User: An aspartate on a target helix, right beside a leucine, sits against a loop of this antibody's heavy chain. The target is a predicted PIN-domain nuclease from Dyadobacter.

Target sequence: MKLLFDENISYRIVKKLKSSFPDSIHVSHTPLQYASRDRYIWEYAKNKGYIIVTFDEDFKDLADLLSFPPKVILLKTGNCSTNAVARLLLNTLTEITTFNNSGVYGLMEIS

Starting Fv: VH: EVQLLESGGGLVQPGGSLRLSCAASGLTFSLYVMTWVRQAPGKGLEWVSGITKKTLKAYYADSVKGRFTISRDNSKNTLYLQMNSLRAEDTAVYYCAKALPGSIFLEYWGQGTLVTVSS VL: DIQMTQSPSSLSASVGDRVTITCRSSQGIRNYLAWYQQKPEKAPQSLIYAASTLQSGVPSRFSGSGSGTDFTLTISNLQPEDFATYYCQQIFVLPSTFGGGTKVEIK

Predicted structure:
């Protein structure tokens, strides 16, 4: 599974997660403009097979509007450190893997 | 058979208010994004507003933002458009439309209801 | 916002003709383009979505093509019932926008 991290998460998270999520990227590593509108991030993730990881509630509305793919992991912790986000994702790796394989669920909220 | 039936149009003075309804039947209403599109007499189509299925997030054209409120009641299979502070340029036939499943591409349109805003 | 420019604004053609209507967006919209037919005094009907996919029940003489900014609706073997106004719509970004329409008149 491939994760795409939006601009509100540090690009440094990609390296921290390399062993568990080796094909993951940050939006700054895409041809998209940094701070691109959510719709362009959505379309990039859809076409390239990424799961979007974000703090931004607007992606919940997009998931309802457009339906998956792409799938969205919405972090409900409020903004937190890069290390805290990395620990959260690693601690929920089994649940994220189940979510990735689901044909029914397109949004996962982690708190 | 899918049916979308708009109602609530009529004649209103500038600054007045109207509430449009769109009654849906022959479908599971809660599965679809819903949209309002209008057409001024002799003019083209203009997208007015859309609303998501479950989160009920509303989107508006700039020309109506702050004056119109889209809503839906999934238990009644009904879409609404509350129109306030009406202006002459809001005169149009108002259509409701349902999107394709998992999409915002419009699939089916109602017959429309006429709103006339004049002194 | 994304502007949609249709051309021509009107055309006249004979039954059996092949007609082409173009739609151009002010920025890239990938394949998020739809086409609609509207007959006088009637509600619009959906013809094509995702630039090239026919809606259910639409005759195969209608076809759509294009991606990015340049899109085409083609009606092959024009029939009397095809007398209508045709609109394109982008739904890549909300608020969505329509083209100005193309009126097709049958000689």
């Amino acid at each position: 599974m491939k994760l795409l991290f939006d601009e509100n998460i540090s690009y440094r998270i990609v390296k921290k997660l390399k062993s568990s999520f080796p094909d993951s990227i940050h939006v700054s590593h895409t041809p998209l403009q940094y701070a691109s509108r959510d719709r362009y991030i959505w379309e990039y993730a859809k076409n390239k097979g990424y799961i979007i990881v974000t703090f931004d509630e607007d992606f919940k509305d997009l998931a309802d509007l457009l339906s998956f793919p792409p799938k969205v992991i919405l972090l409900k912790t409020g903004n937190c450190s890069t290390n805290a986000v990395a620990r959260l994702l690693l601690n929920t790796l089994t649940e994220i893997t189940t979510f990735n394989n689901s044909g029914v669920y397109g949004l996962m909220e982690i708190s | 058979e899918v049916q979308l039936l708009e109602s609530g149009g009529g004649l209103v003075q500038p600054g007045g208010s109207l509430r449009l309804s769109c009654a849906a039947s022959g479908l599971t209403f809660s599965l679809y994004v819903m949209t309002w599109v209008r057409q001024a007499p002799g003019k083209g189509l203009e997208w007015v507003s859309g609303i998501t299925k479950k989160t009920l997030k509303a989107y508006y054209a700039d020309s109506v933002k702050g004056r119109f409120t889209i809503s839906r009641d999934n238990s009644k299979n009904t879409l609404y458009l509350q129109m306030n502070s009406l202006r002459a340029e809001d005169t149009a036939v108002y259509y409701c439309a349902k999107a394709l499943p998992g999409s915002i591409f419009l699939e089916y349109w109602g017959q429309g209801t006429l709103v006339t805003v004049s002194s | 916002d994304i502007q949609m420019t249709q051309s021509p604004s009107s055309l006249s053609a004979s039954v059996g003709d092949r007609v082409t209507i173009t739609c151009r967006s002010s920025q890239g919209i990938r394949n998020y383009l739809a086409w609609y037919q509207q007959k006088p005094e009637k509600a619009p009907q959906s013809l094509i979505y995702a630039a090239s996919t026919l809606q259910s029940g639409v005759p195969s003489r209608f076809s759509g093509s294009g991606s990015g900014t340049d899109f085409t609706l083609t009606i092959s073997n024009l029939q009397p019932e095809d007398f209508a106004t045709y609109y394109c719509q982008q739904i890549f970004v909300l608020p969505s926008t329509f083209g100005g329409g193309t009126k097709v008149e049958i000689k």

How is that aspartate held?

Reply: The structures and binding outcomes here are all computed, not measured. Numbering is sequential along each chain. The aspartate, target D64, hydrogen-bonds with heavy T52 through T55 in CDR-H2. Its neighbour L65 lies against heavy V33, T52, Y59 and I104 and light L94, while light Y32 and F92 cover target R39, Y40 and E43. This design is the first template, and any mutant that improves on the template replaces it.

User: I'm tempted to drop the mutant with heavy V33W, light Y32T and light L94D. Would I miss a better binder?

Reply: No, drop it; predicted binding falls sharply. No reliable pose emerges, but the changes plausibly crowd target L65 with tryptophan, put a charge beside it and remove the tyrosine's hydrogen bond to E43.

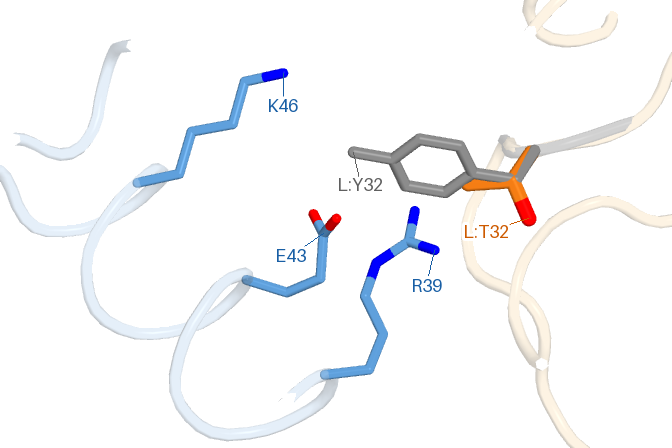
Light Y32T overlaid on the template's pose near target R39, E43 and K46, with the old side chain gray, the new one orange and target residues blue. In every panel, a dashed line is a polar contact in that particular model; the text follows the consensus of the predictions, so the two can differ.

User: Would you expect heavy V33Y, heavy K53Y and light Y32R to destabilise the complex?

Reply: Yes, it is likely much less stable. The model cannot place this mutant with confidence. The new tyrosines may be too bulky where valine met target L65 and lysine bonded to D64 and S67, though losing light Y32 could also matter.

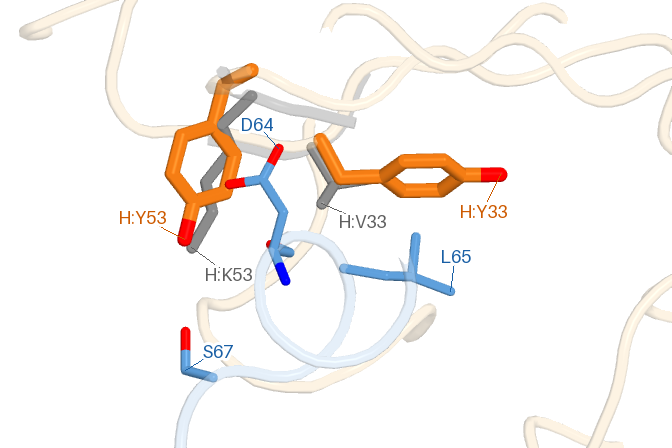
Heavy K53Y and V33Y overlaid on the template's pose beside target D64, L65 and S67.

User: What's your best estimate for heavy K53S, heavy K54S and light R30F: do they strengthen, weaken or preserve binding?

Reply: They preserve it, by this estimate, so the template stays. Heavy S53 only grazes target D64, S54 still hydrogen-bonds to it, and T55 loses its contact with K60 and its bond to D61. Light F30 rests on target Y40 and E43, where arginine made little contact, perhaps offsetting those losses.

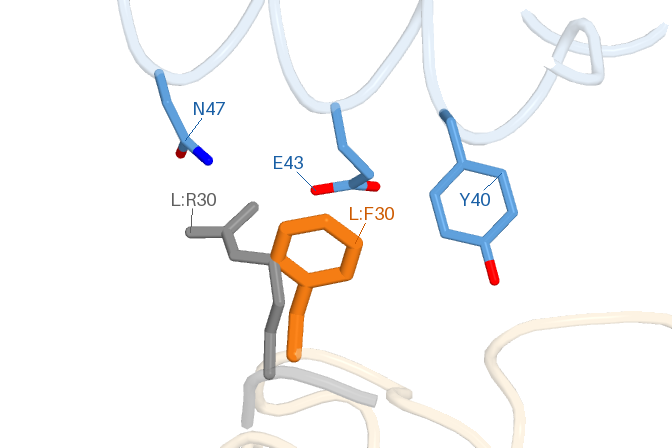
Light R30F with target Y40, E43 and N47.

User: Would I miss anything by dropping heavy T52H, heavy K57R and light R30F?

Reply: No, predicted binding is far weaker. There is no dependable pose. Heavy T52 bonded to target D64 while touching L65, a snug spot that may not admit histidine, but the change at K57, against target D61, is not ruled out.

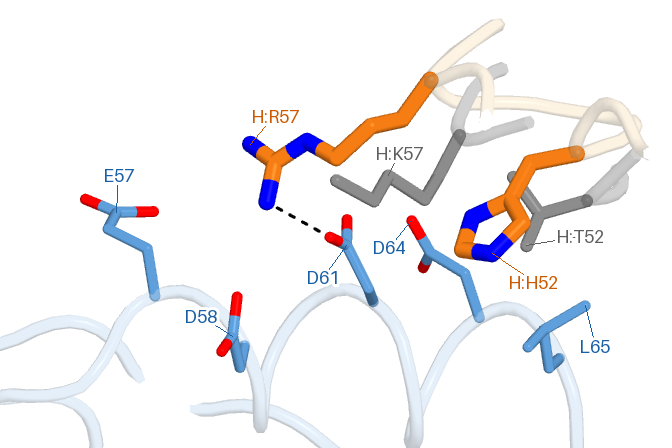
Heavy T52H and K57R near target E57, D58, D61, D64 and L65.

User: Would heavy T55A, light F92L and light L94D destabilise the complex?

Reply: Yes, severely, according to the prediction. The pose is unresolved. Alanine lacks the hydroxyl that threonine offered target D61 and D64, leucine replaces a ring against Y40 and E43, and aspartate is a poor partner for L65. Any of these could contribute.

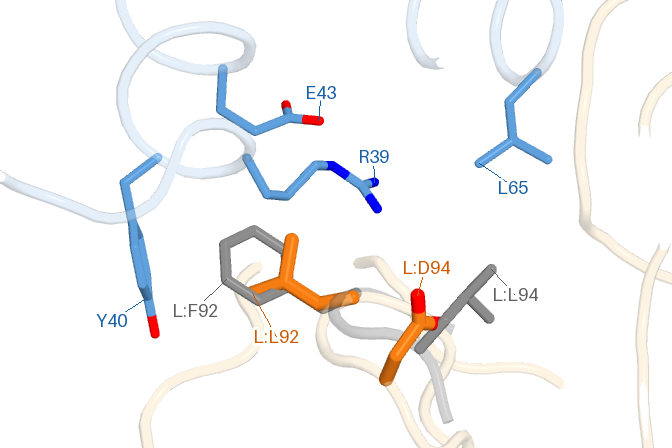
Light F92L and L94D overlaid on the template's pose with target R39, Y40, E43 and L65.

User: How do you estimate binding with heavy K54F, light T53K and light V93L?

Reply: Greatly strengthened, by this estimate, and this mutant becomes the template. Heavy F54 keeps the backbone bond to target D64 and adds packing against it. Light L93 leans on target R39, which valine scarcely reached, while light 53 has no lasting contact either way. The added packing probably helps, though no change is tested alone.

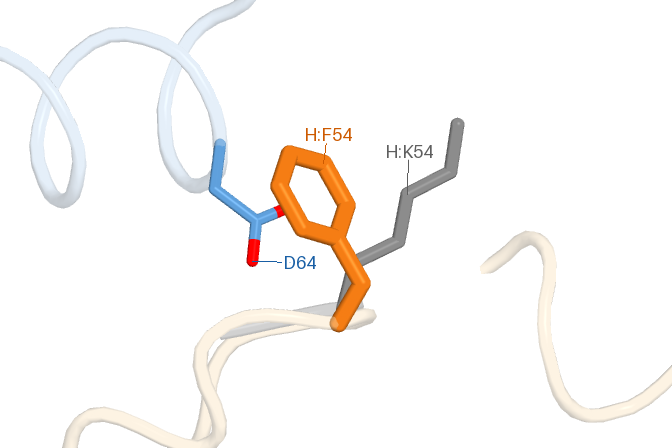
Heavy K54F beside target D64.

User: Can I drop heavy K53D, heavy F54T and light Y32L without losing a better binder?

Reply: Yes, drop it; predicted binding declines steeply. Without a trustworthy pose I can only infer why. Aspartate may repel target D64, threonine gives up the ring against it, and leucine cannot make tyrosine's hydrogen bonds to target E43 and K46.

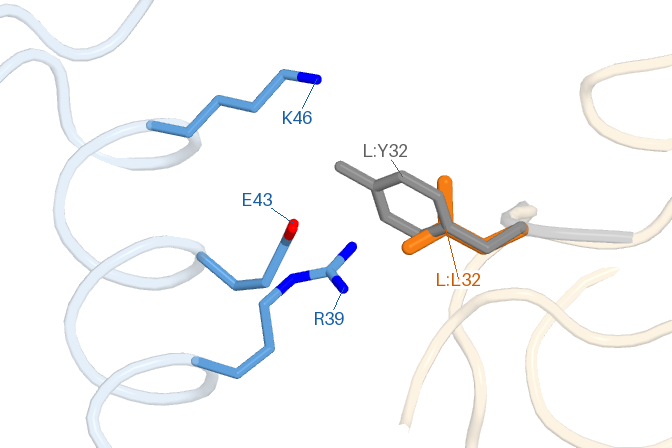
Light Y32L overlaid on the template's pose near target R39, E43 and K46.

User: Do you expect heavy K53R, heavy F54Y and light L93F to destabilise the complex?

Reply: Yes, it is likely destabilised a great deal. The model finds no convincing arrangement. These fairly conservative changes enlarge side chains against target D64, S67 and R39, so crowding is possible, but the old contacts offer no clear explanation.

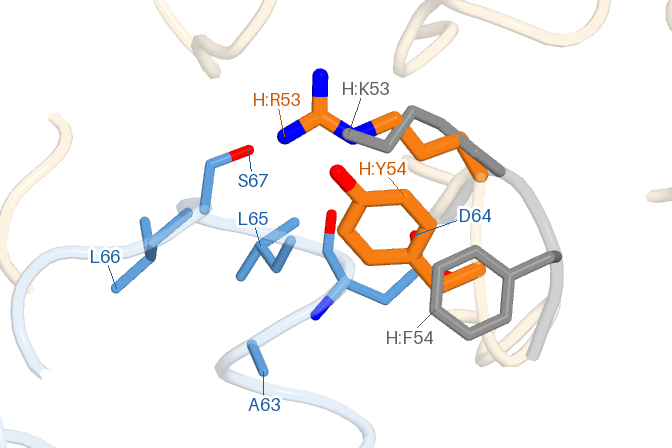
Heavy K53R and F54Y overlaid on the template's pose along target A63, D64, L65, L66 and S67.

User: Would heavy T55L, heavy S103R and light I91V strengthen, weaken or preserve binding?

Reply: Weaken it drastically, by this estimate. The pose is uncertain. Leucine removes the hydroxyl between target D61 and D64, as alanine did, and arginine may not fit where serine brushed L65. Light I91 made only glancing contact with target R39.

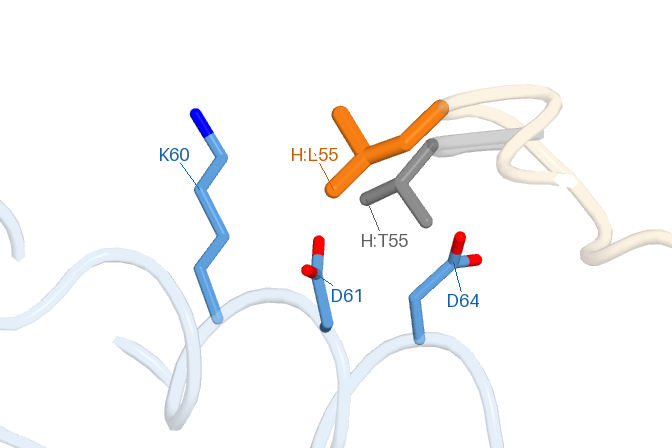
Heavy T55L with target K60, D61 and D64.

User: I'm tempted to drop heavy L31K, V33T and K53A. Would that cost me a better binder?

Reply: Yes, keep it; it is predicted to bind better and is the new template. Heavy A53 retains only its backbone bond to target D64, T33 touches L65 more lightly than valine, and position 31 still has no steady contact. Elsewhere, heavy S103 gains a backbone-to-backbone bond with target L65, heavy T55 packs against D61, and light Y32 meets R39. Trimming the lysine may let the loops settle closer.

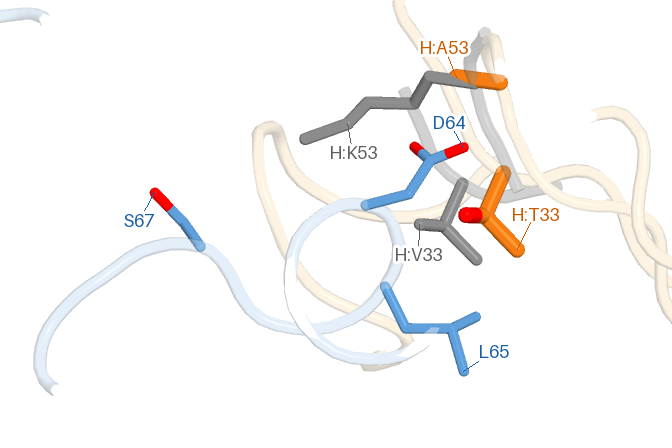
Heavy K53A and V33T beside target D64, L65 and S67.

User: Would heavy T33N, heavy T52A and light F92L destabilise the complex?

Reply: Yes, the predicted loss of stability is large. No firm pose results. Alanine removes the hydroxyl bonding to target D64, asparagine is more polar beside L65, and leucine takes away the ring against R39, Y40 and E43. Their separate effects are unknown.

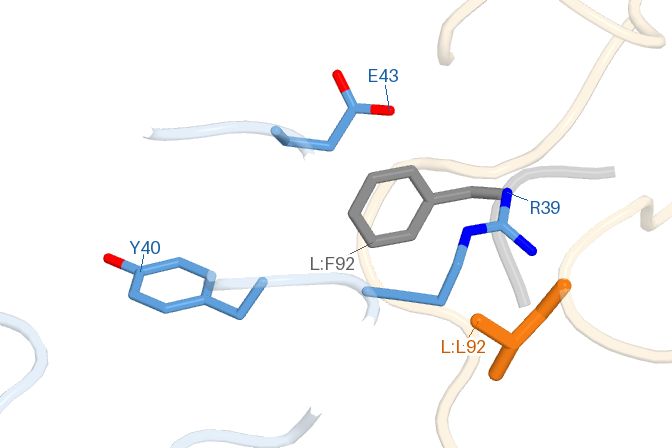
Light F92L near target R39, Y40 and E43.

User: What's your estimate for heavy I104L, light R30F and light L93E?

Reply: They strengthen binding, by this estimate, and carry forward into the template. Light E93 swaps packing on target R37 and R39 for a salt bridge with R37. Light F30 trades the salt bridge that arginine had formed with target E43 for packing on Y40 and E43. Heavy L104 keeps target L65 but releases L66, and T33 closes on L65. Light Y32 stops packing against R39, and F92 against E43. The new charge pair and aromatic contact plausibly outweigh the losses.

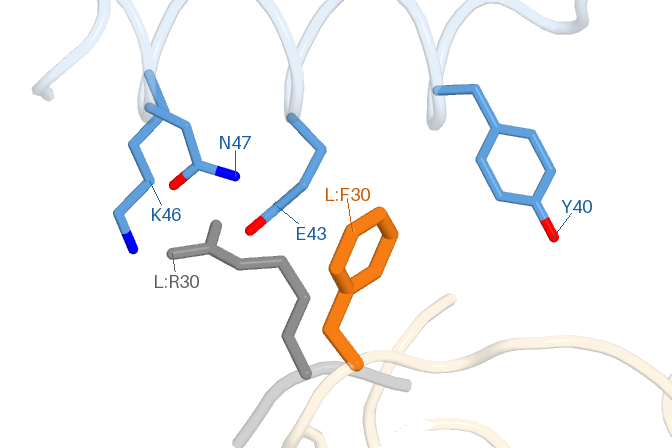
Light R30F with target Y40, E43, K46 and N47.

User: If I drop heavy F54I, heavy L104V and light G28N, do I miss a better binder?

Reply: No, drop it; predicted binding declines. Heavy I54 keeps the contacts with target D64, V104 reaches both L65 and L66, and light Y32 regains R39. However, light N28 loses glycine's backbone bond to target Y40, and heavy T33 and Y59 come away from L65, which may explain the decline.

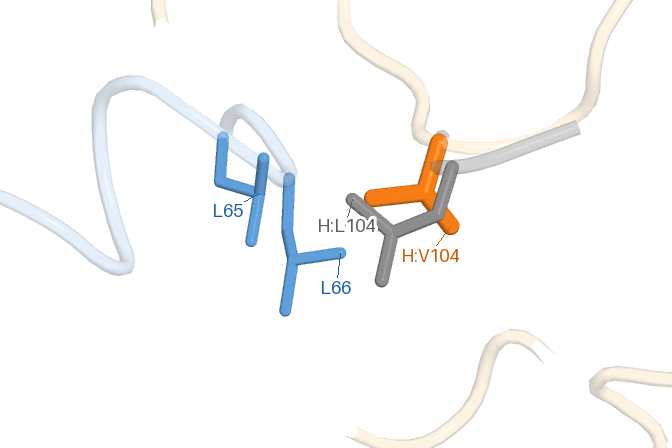
Heavy L104V beside target L65 and L66.

User: Would you expect heavy G102Q, heavy L104M and light F92M to destabilise the complex?

Reply: Yes, it is likely far less stable. Both methionines keep their predecessors' contacts, light Y32 picks up target R39, and heavy Q102 presses on S67, which glycine only skimmed. Yet heavy T33 leaves target L65, T52 stops packing on D64, and A53 loses its bond to D64. The glutamine may be nudging the heavy chain away.

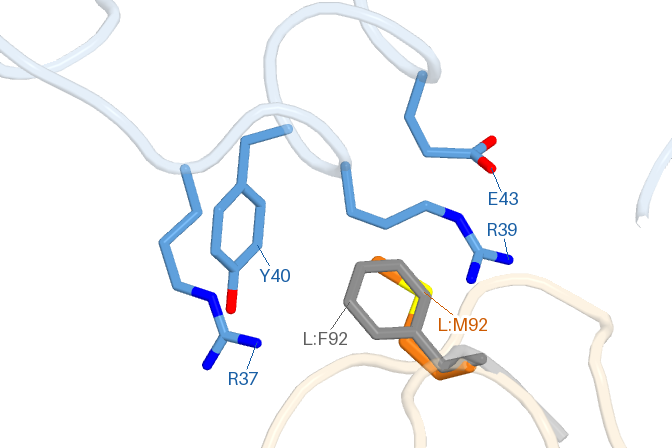
Light F92M with target R37, R39, Y40 and E43.

User: And do heavy L56F, light Y32M and light E93P strengthen, weaken or preserve binding?

Reply: Weaken it greatly, by this estimate. Methionine forfeits the bonds to target E43 and K46, proline loses the R37 salt bridge, and heavy 56 loses its faint touch on D64. The pose shifts, taking heavy T33 off target L65 and breaking the backbone bonds from A53 and F54 to D64. New contacts, including a salt bridge from heavy K57 to target D61, apparently cannot compensate.

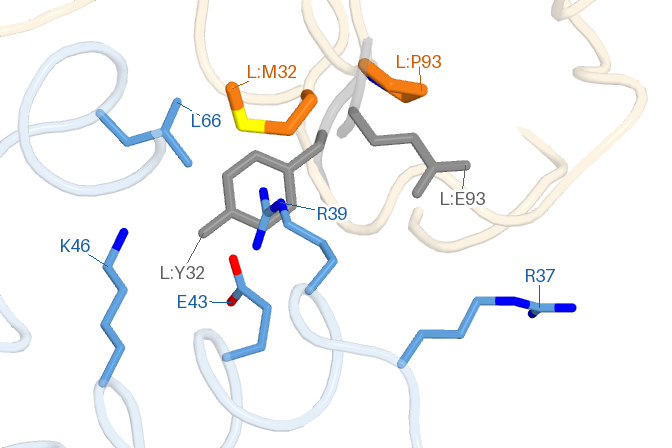
Light Y32M and E93P near target R37, R39, E43, K46 and L66.

User: Which design comes out best overall?

Reply: The one with heavy L31K, V33T, K53A, K54F and I104L, and light R30F, T53K and V93E. It has a confidently modelled interface and is predicted to bind far better than the start.

Final Fv: VH: EVQLLESGGGLVQPGGSLRLSCAASGLTFSKYTMTWVRQAPGKGLEWVSGITAFTLKAYYADSVKGRFTISRDNSKNTLYLQMNSLRAEDTAVYYCAKALPGSLFLEYWGQGTLVTVSS VL: DIQMTQSPSSLSASVGDRVTITCRSSQGIFNYLAWYQQKPEKAPQSLIYAASKLQSGVPSRFSGSGSGTDFTLTISNLQPEDFATYYCQQIFELPSTFGGGTKVEIK

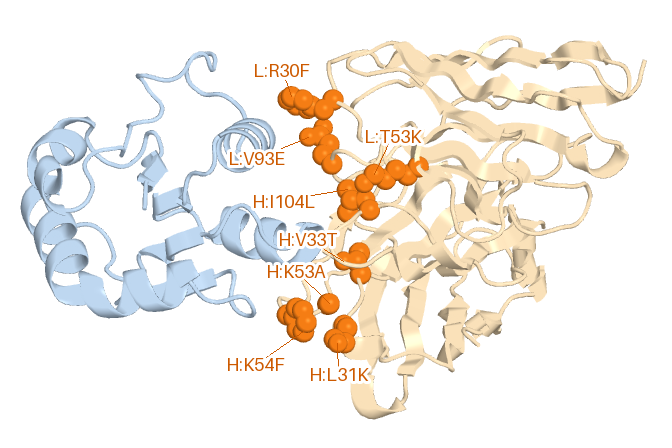
The final complex, with the target pale blue, the binder pale orange and side chains that differ from the start as orange spheres.

User: So what does this target want from a binder?

Reply: Around target D61 and D64, the predictions favor threonine hydroxyls at heavy 52 and 55, a small residue at 53 and phenylalanine at 54, with the loop's backbone bonds intact. Target L65 suits an uncharged cradle of compact heavy T33, heavy Y59 and L104, and light L94, plus a backbone bond from heavy S103.

For the patch from target R37 to K46, they favor tyrosine at light 32 for hydrogen bonds, phenylalanines at 30 and 92 against Y40, glycine at 28, and glutamate at 93 facing R37.

They argue against bulk at heavy 33, 52, 53, 102 or 103, a charge at light 94, and replacing heavy T52, heavy T55, light Y32 or light F92. Every mutant combines several changes, so these preferences are inferences.